The target was a DUF600 domain-containing protein from Pseudomonadota, or possibly one domain of it. Its binding site lay where a helix met an exposed strand and nearby loops. The binder was a nanobody whose CDR3 ran along that strand while CDR2 faced the helix and loops.

Target sequence: MTPEIEALYPEIGQELLNALPSDFRQAWATAELLDDVSGTEVFYQTQQNEYFHIYDGLDDLDDLIFNLREQFKSLKQDVWSTITVWLNEEGRFSIDFGYEDVSDLGTAGARRKDWIKKNIGEHAKINYE

Starting nanobody: QVQLQESGGGLVQAGGSLRLSCAASGNIFNIISMGWYRQAPGKERELVASIFSNGYGYYADSVKGRFTISRDNAKNTVYLQMNSLKPEDTAVYYCAAGELERDGNTVTLGEDPPYWGQGTQVTVSS

Predicted complex (target, then binder):
């Protein structure tokens, strides 16, 4: 990893934290990227086990994720199409990269459902904004 | 190889304060977080506070509002200011440093930091 890429990981974490309420327990940011940046979405869980969704006001996070992908492209590495950022109240975090085909907008809803099932859980009741 | 050196432990009365320091040296380019763990006799080691290189900090519930973690990136040194100390804070405090690990398509800050100091004793008397 280059210093430029390594510096982006904690910046992405910080911008995700900036979107969250003080009582969050854990959170996810997810995005699908092709040539154009598709919008970044955030989900978080509260200490009361309620789940919420954020999709507005994420421009800075979206810019960081786009820049991260541009850094991977400059290294001639395989370029990921999906990203999931997870962090919790302890400041632990992970970033998972995916390579699935995201070009079919007609299946975007199904991909989002599958993402929620895999990462959050099929039974989570999410309060959408 | 990374070496961590703690300082600042000791004996203090309840309600008092101590400041711990942890200096990192060696090949530190992959170190993105540093933090403090503690282990009291007969108990499991627990995370007390951690800080990323960008200044994001975490605190265990038991120390929130009393402890402050800070970082001097120029010195590669992390500080733990411990105020309003209680006998329950008595423990060996360990400095630890984590780095991002890549495993296939995943980058994580692992739960088991690869680098540890030797520990410094903090004893809070009533």

All structures and changes in binding came from computational modelling rather than measurement. Numbering is sequential along each chain and follows no antibody scheme. Each mutant was compared with the baseline, the best design up to that point.

## Mutant 1: N54G/T106P

Binder N54 in CDR2 lay against target P10 and hydrogen-bonded to its backbone, while T106 in CDR3 hydrogen-bonded to target D96. With N54G/T106P in the sequence, predicted affinity was far lower, and the baseline stood. No reliable pose emerged. Both mutations removed hydrogen-bonding side chains, and proline may also have distorted CDR3.

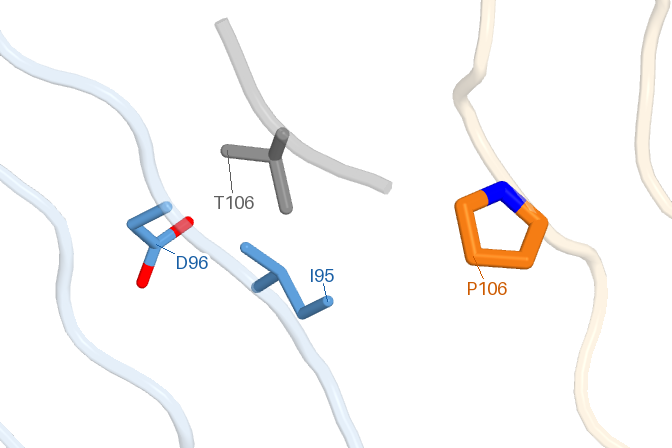
T106P laid onto the earlier pose near target I95 and D96, with the old side chain gray, the new one orange and target residues blue. Here and below, any dashes link polar atoms that lie close in one sampled model; the text counts only contacts that most of the models share.

## Mutant 2: T106R/V107Y

Next to binder T106, V107 touched target Y9 and paired its backbone with target I95. T106R/V107Y weakened predicted binding and was discarded. The model again could not place the binder confidently. The larger side chains may have crowded the strand pairing.

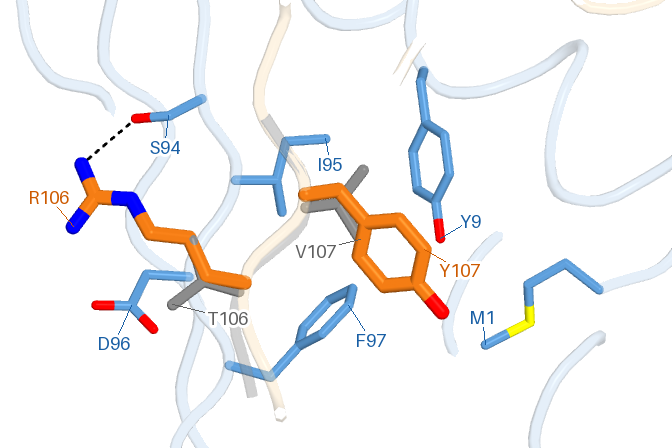
T106R and V107Y near target Y9 and the stretch from S94 to F97.

## Mutant 3: Y56L/Y58F

In CDR2, Y56 touched target L17, and Y58 rested on target E89 and E90. Introducing Y56L/Y58F greatly raised predicted affinity, making this the baseline. L56 met target Q14 and L17, while F58 met target L87, E90 and G91. Less polar side chains may have suited this partly hydrophobic surface, but neither mutation could be credited alone.

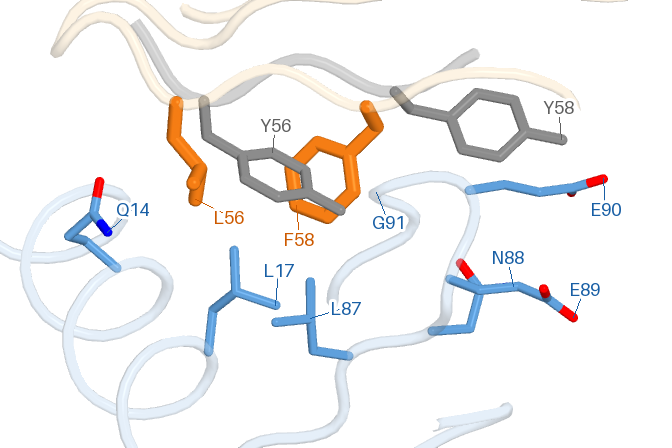
Y56L and Y58F beside target Q14, L17 and L87 through G91.

## Mutant 4: N54F/E101V

Binder N54 contacted target P10, whereas E101 in CDR3 had no lasting partner. Once N54F/E101V was present, computed affinity was higher, and both mutations were carried forward. F54 spread across target P10, G13, Q14, L17 and L87, while V101 remained unengaged. Burial of the ring probably outweighed the lost hydrogen bond, although V101 could have helped indirectly.

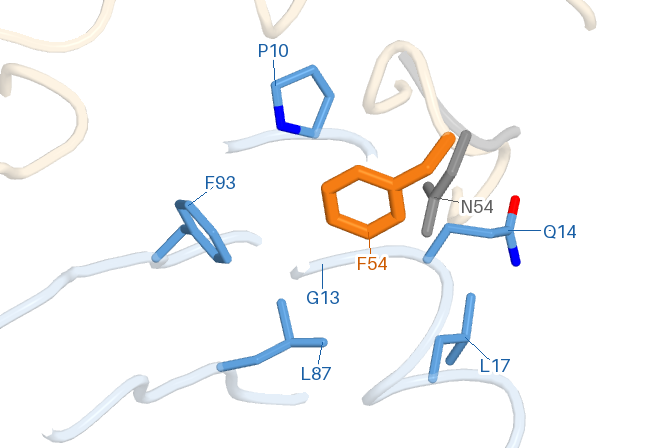
N54F among target P10, G13, Q14, L17, L87 and F93, with the old binder laid onto the new pose.

## Mutant 5: L100I/N105G

In CDR3, L100 touched target Y9 and F93, while N105 touched target Y99 and paired its backbone with target F97. L100I/N105G sharply weakened modelled binding and was dropped. I100 no longer reached target F93, and G105 kept the backbone bond but lost target Y99. Either loss could have loosened the loop.

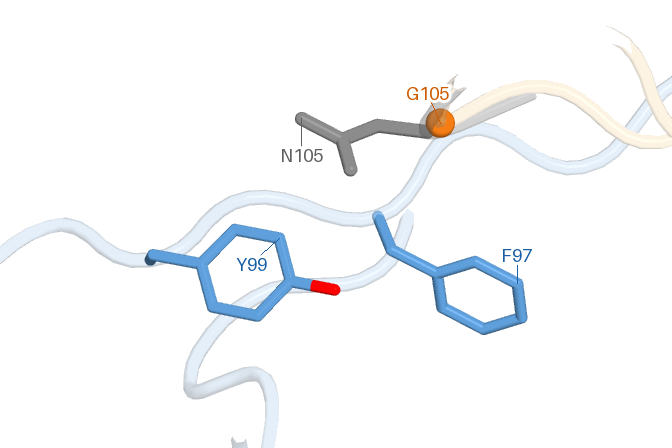
N105G beside target F97 and Y99.

## Mutant 6: F58Y

Binder F58 rested on target E90 and G91. Restoring tyrosine kept predicted affinity about level, so F58 stayed. Y58 still touched target E90, suggesting that the ring mattered more than the presence of a hydroxyl.

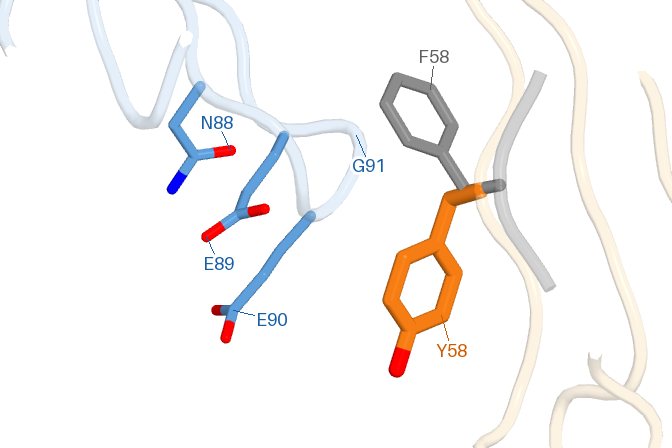
F58Y against target N88 through G91.

## Mutant 7: F58E

The same ring, beside target E90 and G91, was next replaced by glutamate. With F58E, expected affinity was much lower, and the baseline held. E58 formed a salt bridge with target R92 but sat near the negative charge of target E90. Repulsion and lost ring packing probably outweighed the attraction.

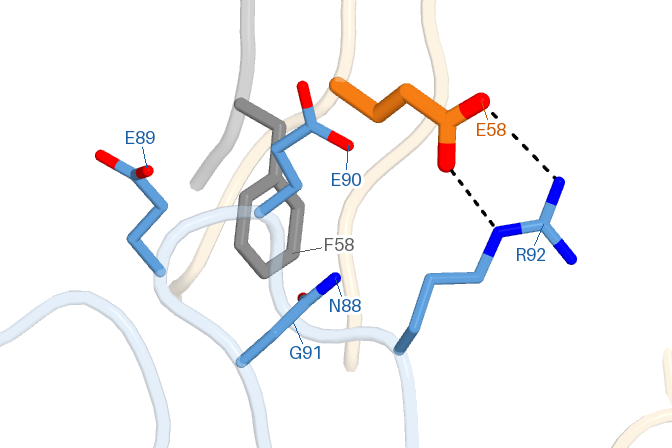
F58E near target N88 through R92, including E90.

## Mutant 8: F54L/F58V

Binder F54 bridged the target helix and L87, while F58 covered target E90 and G91. F54L/F58V greatly weakened predicted binding and was rejected. L54 touched only target E11 and Q14, and V58 touched target E89 and E90. The smaller residues apparently could not replace the rings, though their separate costs were unknown.

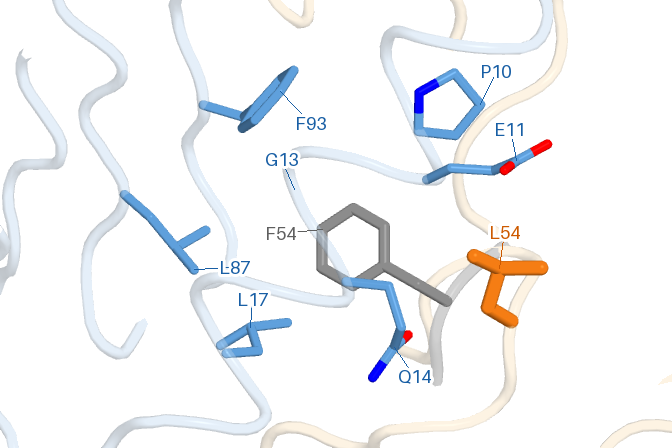
F54L near target P10, E11, Q14, L17 and L87.

## Mutant 9: F52L

F52 in CDR2 touched target L87, G91 and F93. Introducing F52L raised computed affinity and established a new baseline. L52 retained only target G91, while binder L56 gained target F24 and binder G110 gained a backbone hydrogen bond to target R92. Leucine may have given its neighbours room to settle.

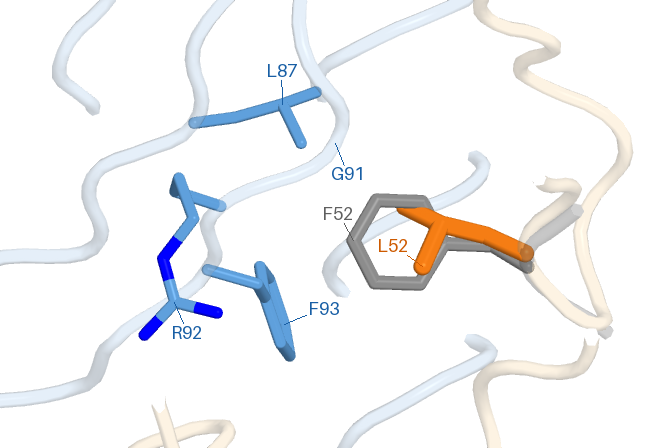
F52L beside target L87, G91, R92 and F93.

## Mutant 10: L56Y/R102L

Binder L56 lay against target L17, F24 and L87, and R102 in CDR3 touched target M1. With L56Y/R102L, predicted affinity was essentially unchanged, and neither mutation was kept. Y56 retained target L17 and F24 and hydrogen-bonded to the backbone of target E89, while L102 still met target M1. Both positions seemed tolerant, which left the source of mutant 3's gain uncertain.

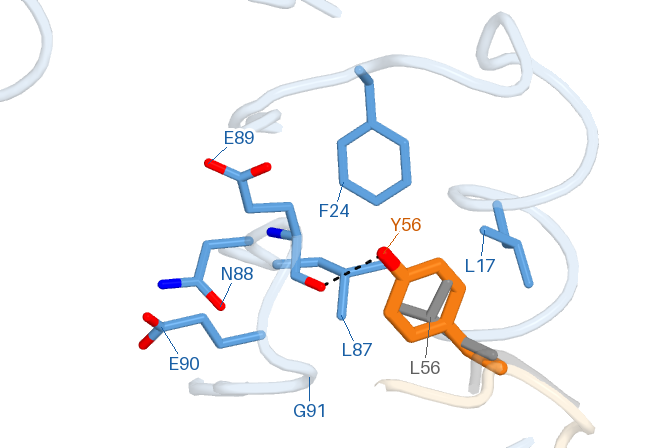
L56Y among target L17, F24 and L87 through G91.

## Mutant 11: N30R

N30 in CDR1 only grazed target E6. N30R had little effect on modelled binding and was not adopted. R30 formed a salt bridge with target E6, but binder F29 lost its contact there. The exchange may simply have been even.

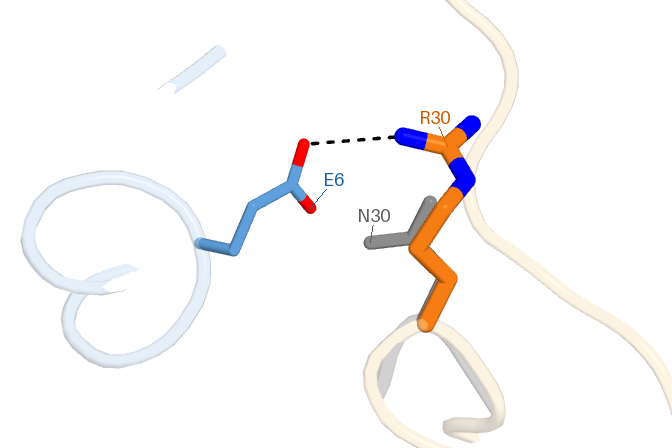
N30R beside target E6.

## Mutant 12: N30G/N105R

Binder N30 skirted target E6, and N105 engaged target F97 and Y99. Introducing N30G/N105R preserved expected affinity, leaving the baseline in place. The G30 backbone hydrogen-bonded to target E6, and R105 kept both partners. Unlike glycine at 105, arginine still reached target Y99, which may explain its tolerance.

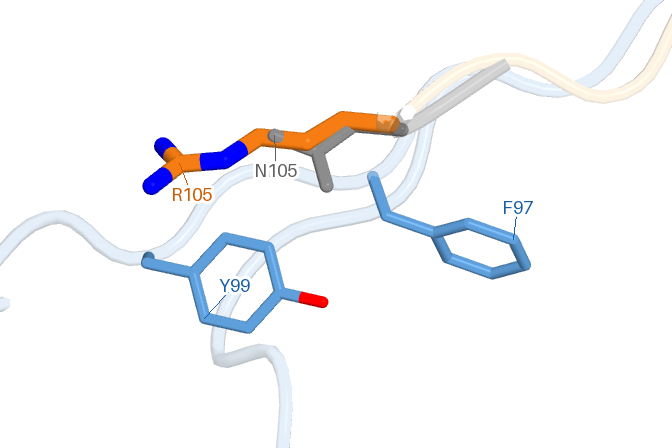
N105R beside target F97 and Y99.

## Mutant 13: F54V/E111D

Binder F54 now reached from the target helix to L87 and F93, while E111 in CDR3 brushed target R92. With F54V/E111D, computed affinity was far lower, and the pair was discarded. D111 formed a salt bridge with target R92, but V54 lost target G13, L17, L87 and F93. As with leucine, a smaller residue probably left this hydrophobic patch underfilled.

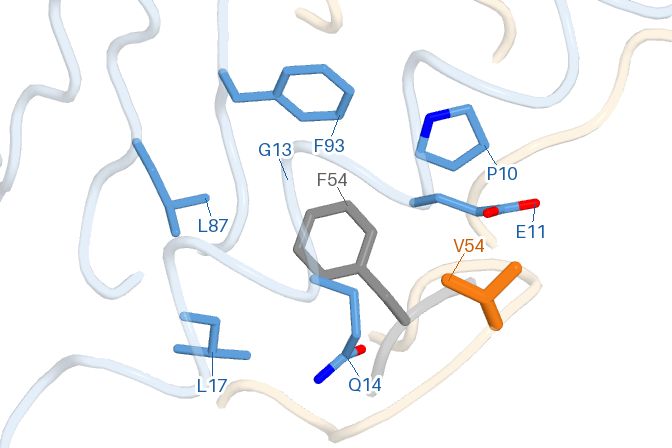
F54V near target P10, E11, Q14, L17, L87 and F93.

## Mutant 14: G110I

The backbone of binder G110 hydrogen-bonded to target R92. G110I made no appreciable difference to predicted binding, so glycine remained. I110 had no persistent contact, and the backbone bonds from binder L109 and G110 to target R92 disappeared. Those bonds were apparently dispensable.

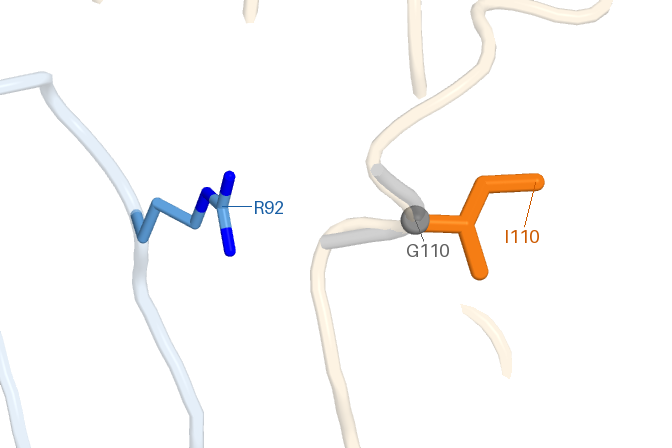
G110I near target R92.

## Mutant 15: L56V/E111P

Binder L56 covered target L17, F24 and L87, and E111 lay at the fringe of target R92. Introducing L56V/E111P lowered modelled affinity, and the baseline stood. V56 fell short of target F24, and P111 made no stable contact. Reduced packing or a proline-constrained loop could have been responsible.

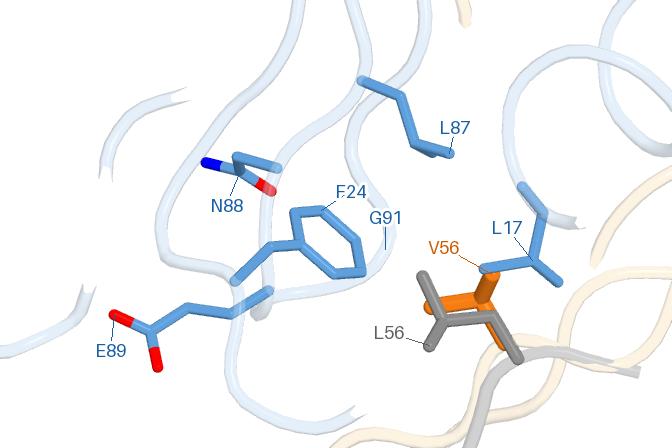
L56V near target L17, F24 and L87.

## Mutant 16: L52I

Binder L52 sat against target G91. With L52I, predicted affinity was lower, so leucine was retained. I52 touched the same residue, and the contacts did not explain the decline. Branching closer to the backbone may have fitted less well.

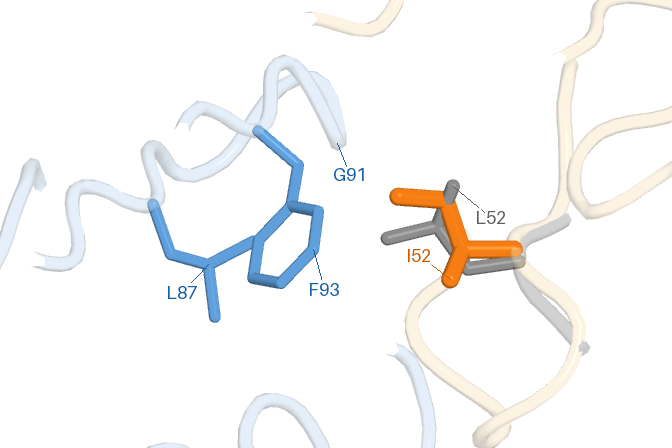
L52I beside target L87, G91 and F93.

## Mutant 17: L56Q/G110W

Binder L56 occupied the patch of target L17, F24 and L87, while G110 bonded to target R92. L56Q/G110W severely weakened computed binding and was rejected. Q56 only skimmed target L17 and S22, W110 found no regular partner, and binder F54 lost target L17. A polar amide probably suited the patch poorly, although the bulky tryptophan may also have contributed.

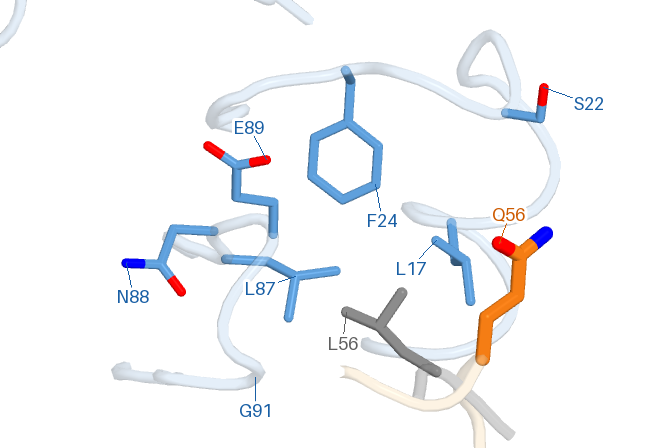
L56Q near target L17, S22, F24 and L87.

## The resulting design

The best design was mutant 9, carrying F52L/N54F/Y56L/Y58F/E101V. Its interface was modelled with confidence, and it was predicted to bind far better than the starting nanobody.

Final sequence: QVQLQESGGGLVQAGGSLRLSCAASGNIFNIISMGWYRQAPGKERELVASILSFGLGFYADSVKGRFTISRDNAKNTVYLQMNSLKPEDTAVYYCAAGELVRDGNTVTLGEDPPYWGQGTQVTVSS

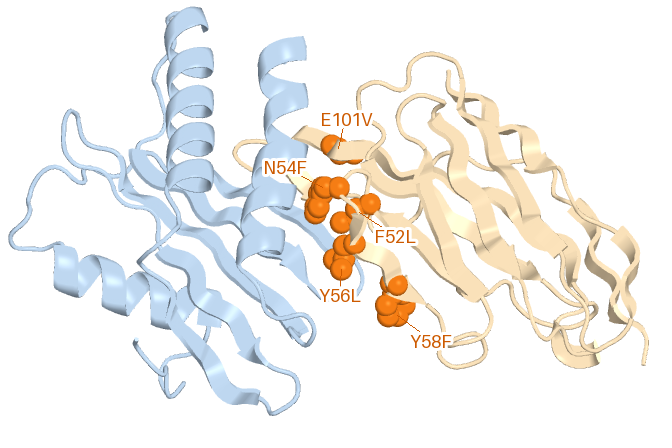
The whole final complex, with the target pale blue, the binder pale orange and side chains differing from the start as orange spheres.

The predictions favored a hydrophobic CDR2. Binder position 54 was best served by phenylalanine, spanning the target helix, L87 and F93. Position 56 suited leucine, or apparently tyrosine, reaching target L17 and F24. Position 58 called for an aromatic ring beside target E90, and position 52 preferred leucine to phenylalanine or isoleucine.

They also favored a CDR3 that paired its backbone with target F93, I95 and F97. It worked with L100 against target Y9 and F93, compact T106 and V107, and a side chain at 105 able to reach target Y99. Added salt bridges brought no net predicted gain. The clearest change to avoid was glutamate at 58. Evidence from paired mutations also argued against smaller residues at 54, valine or glutamine at 56, and proline or bulky residues at 106 and 107.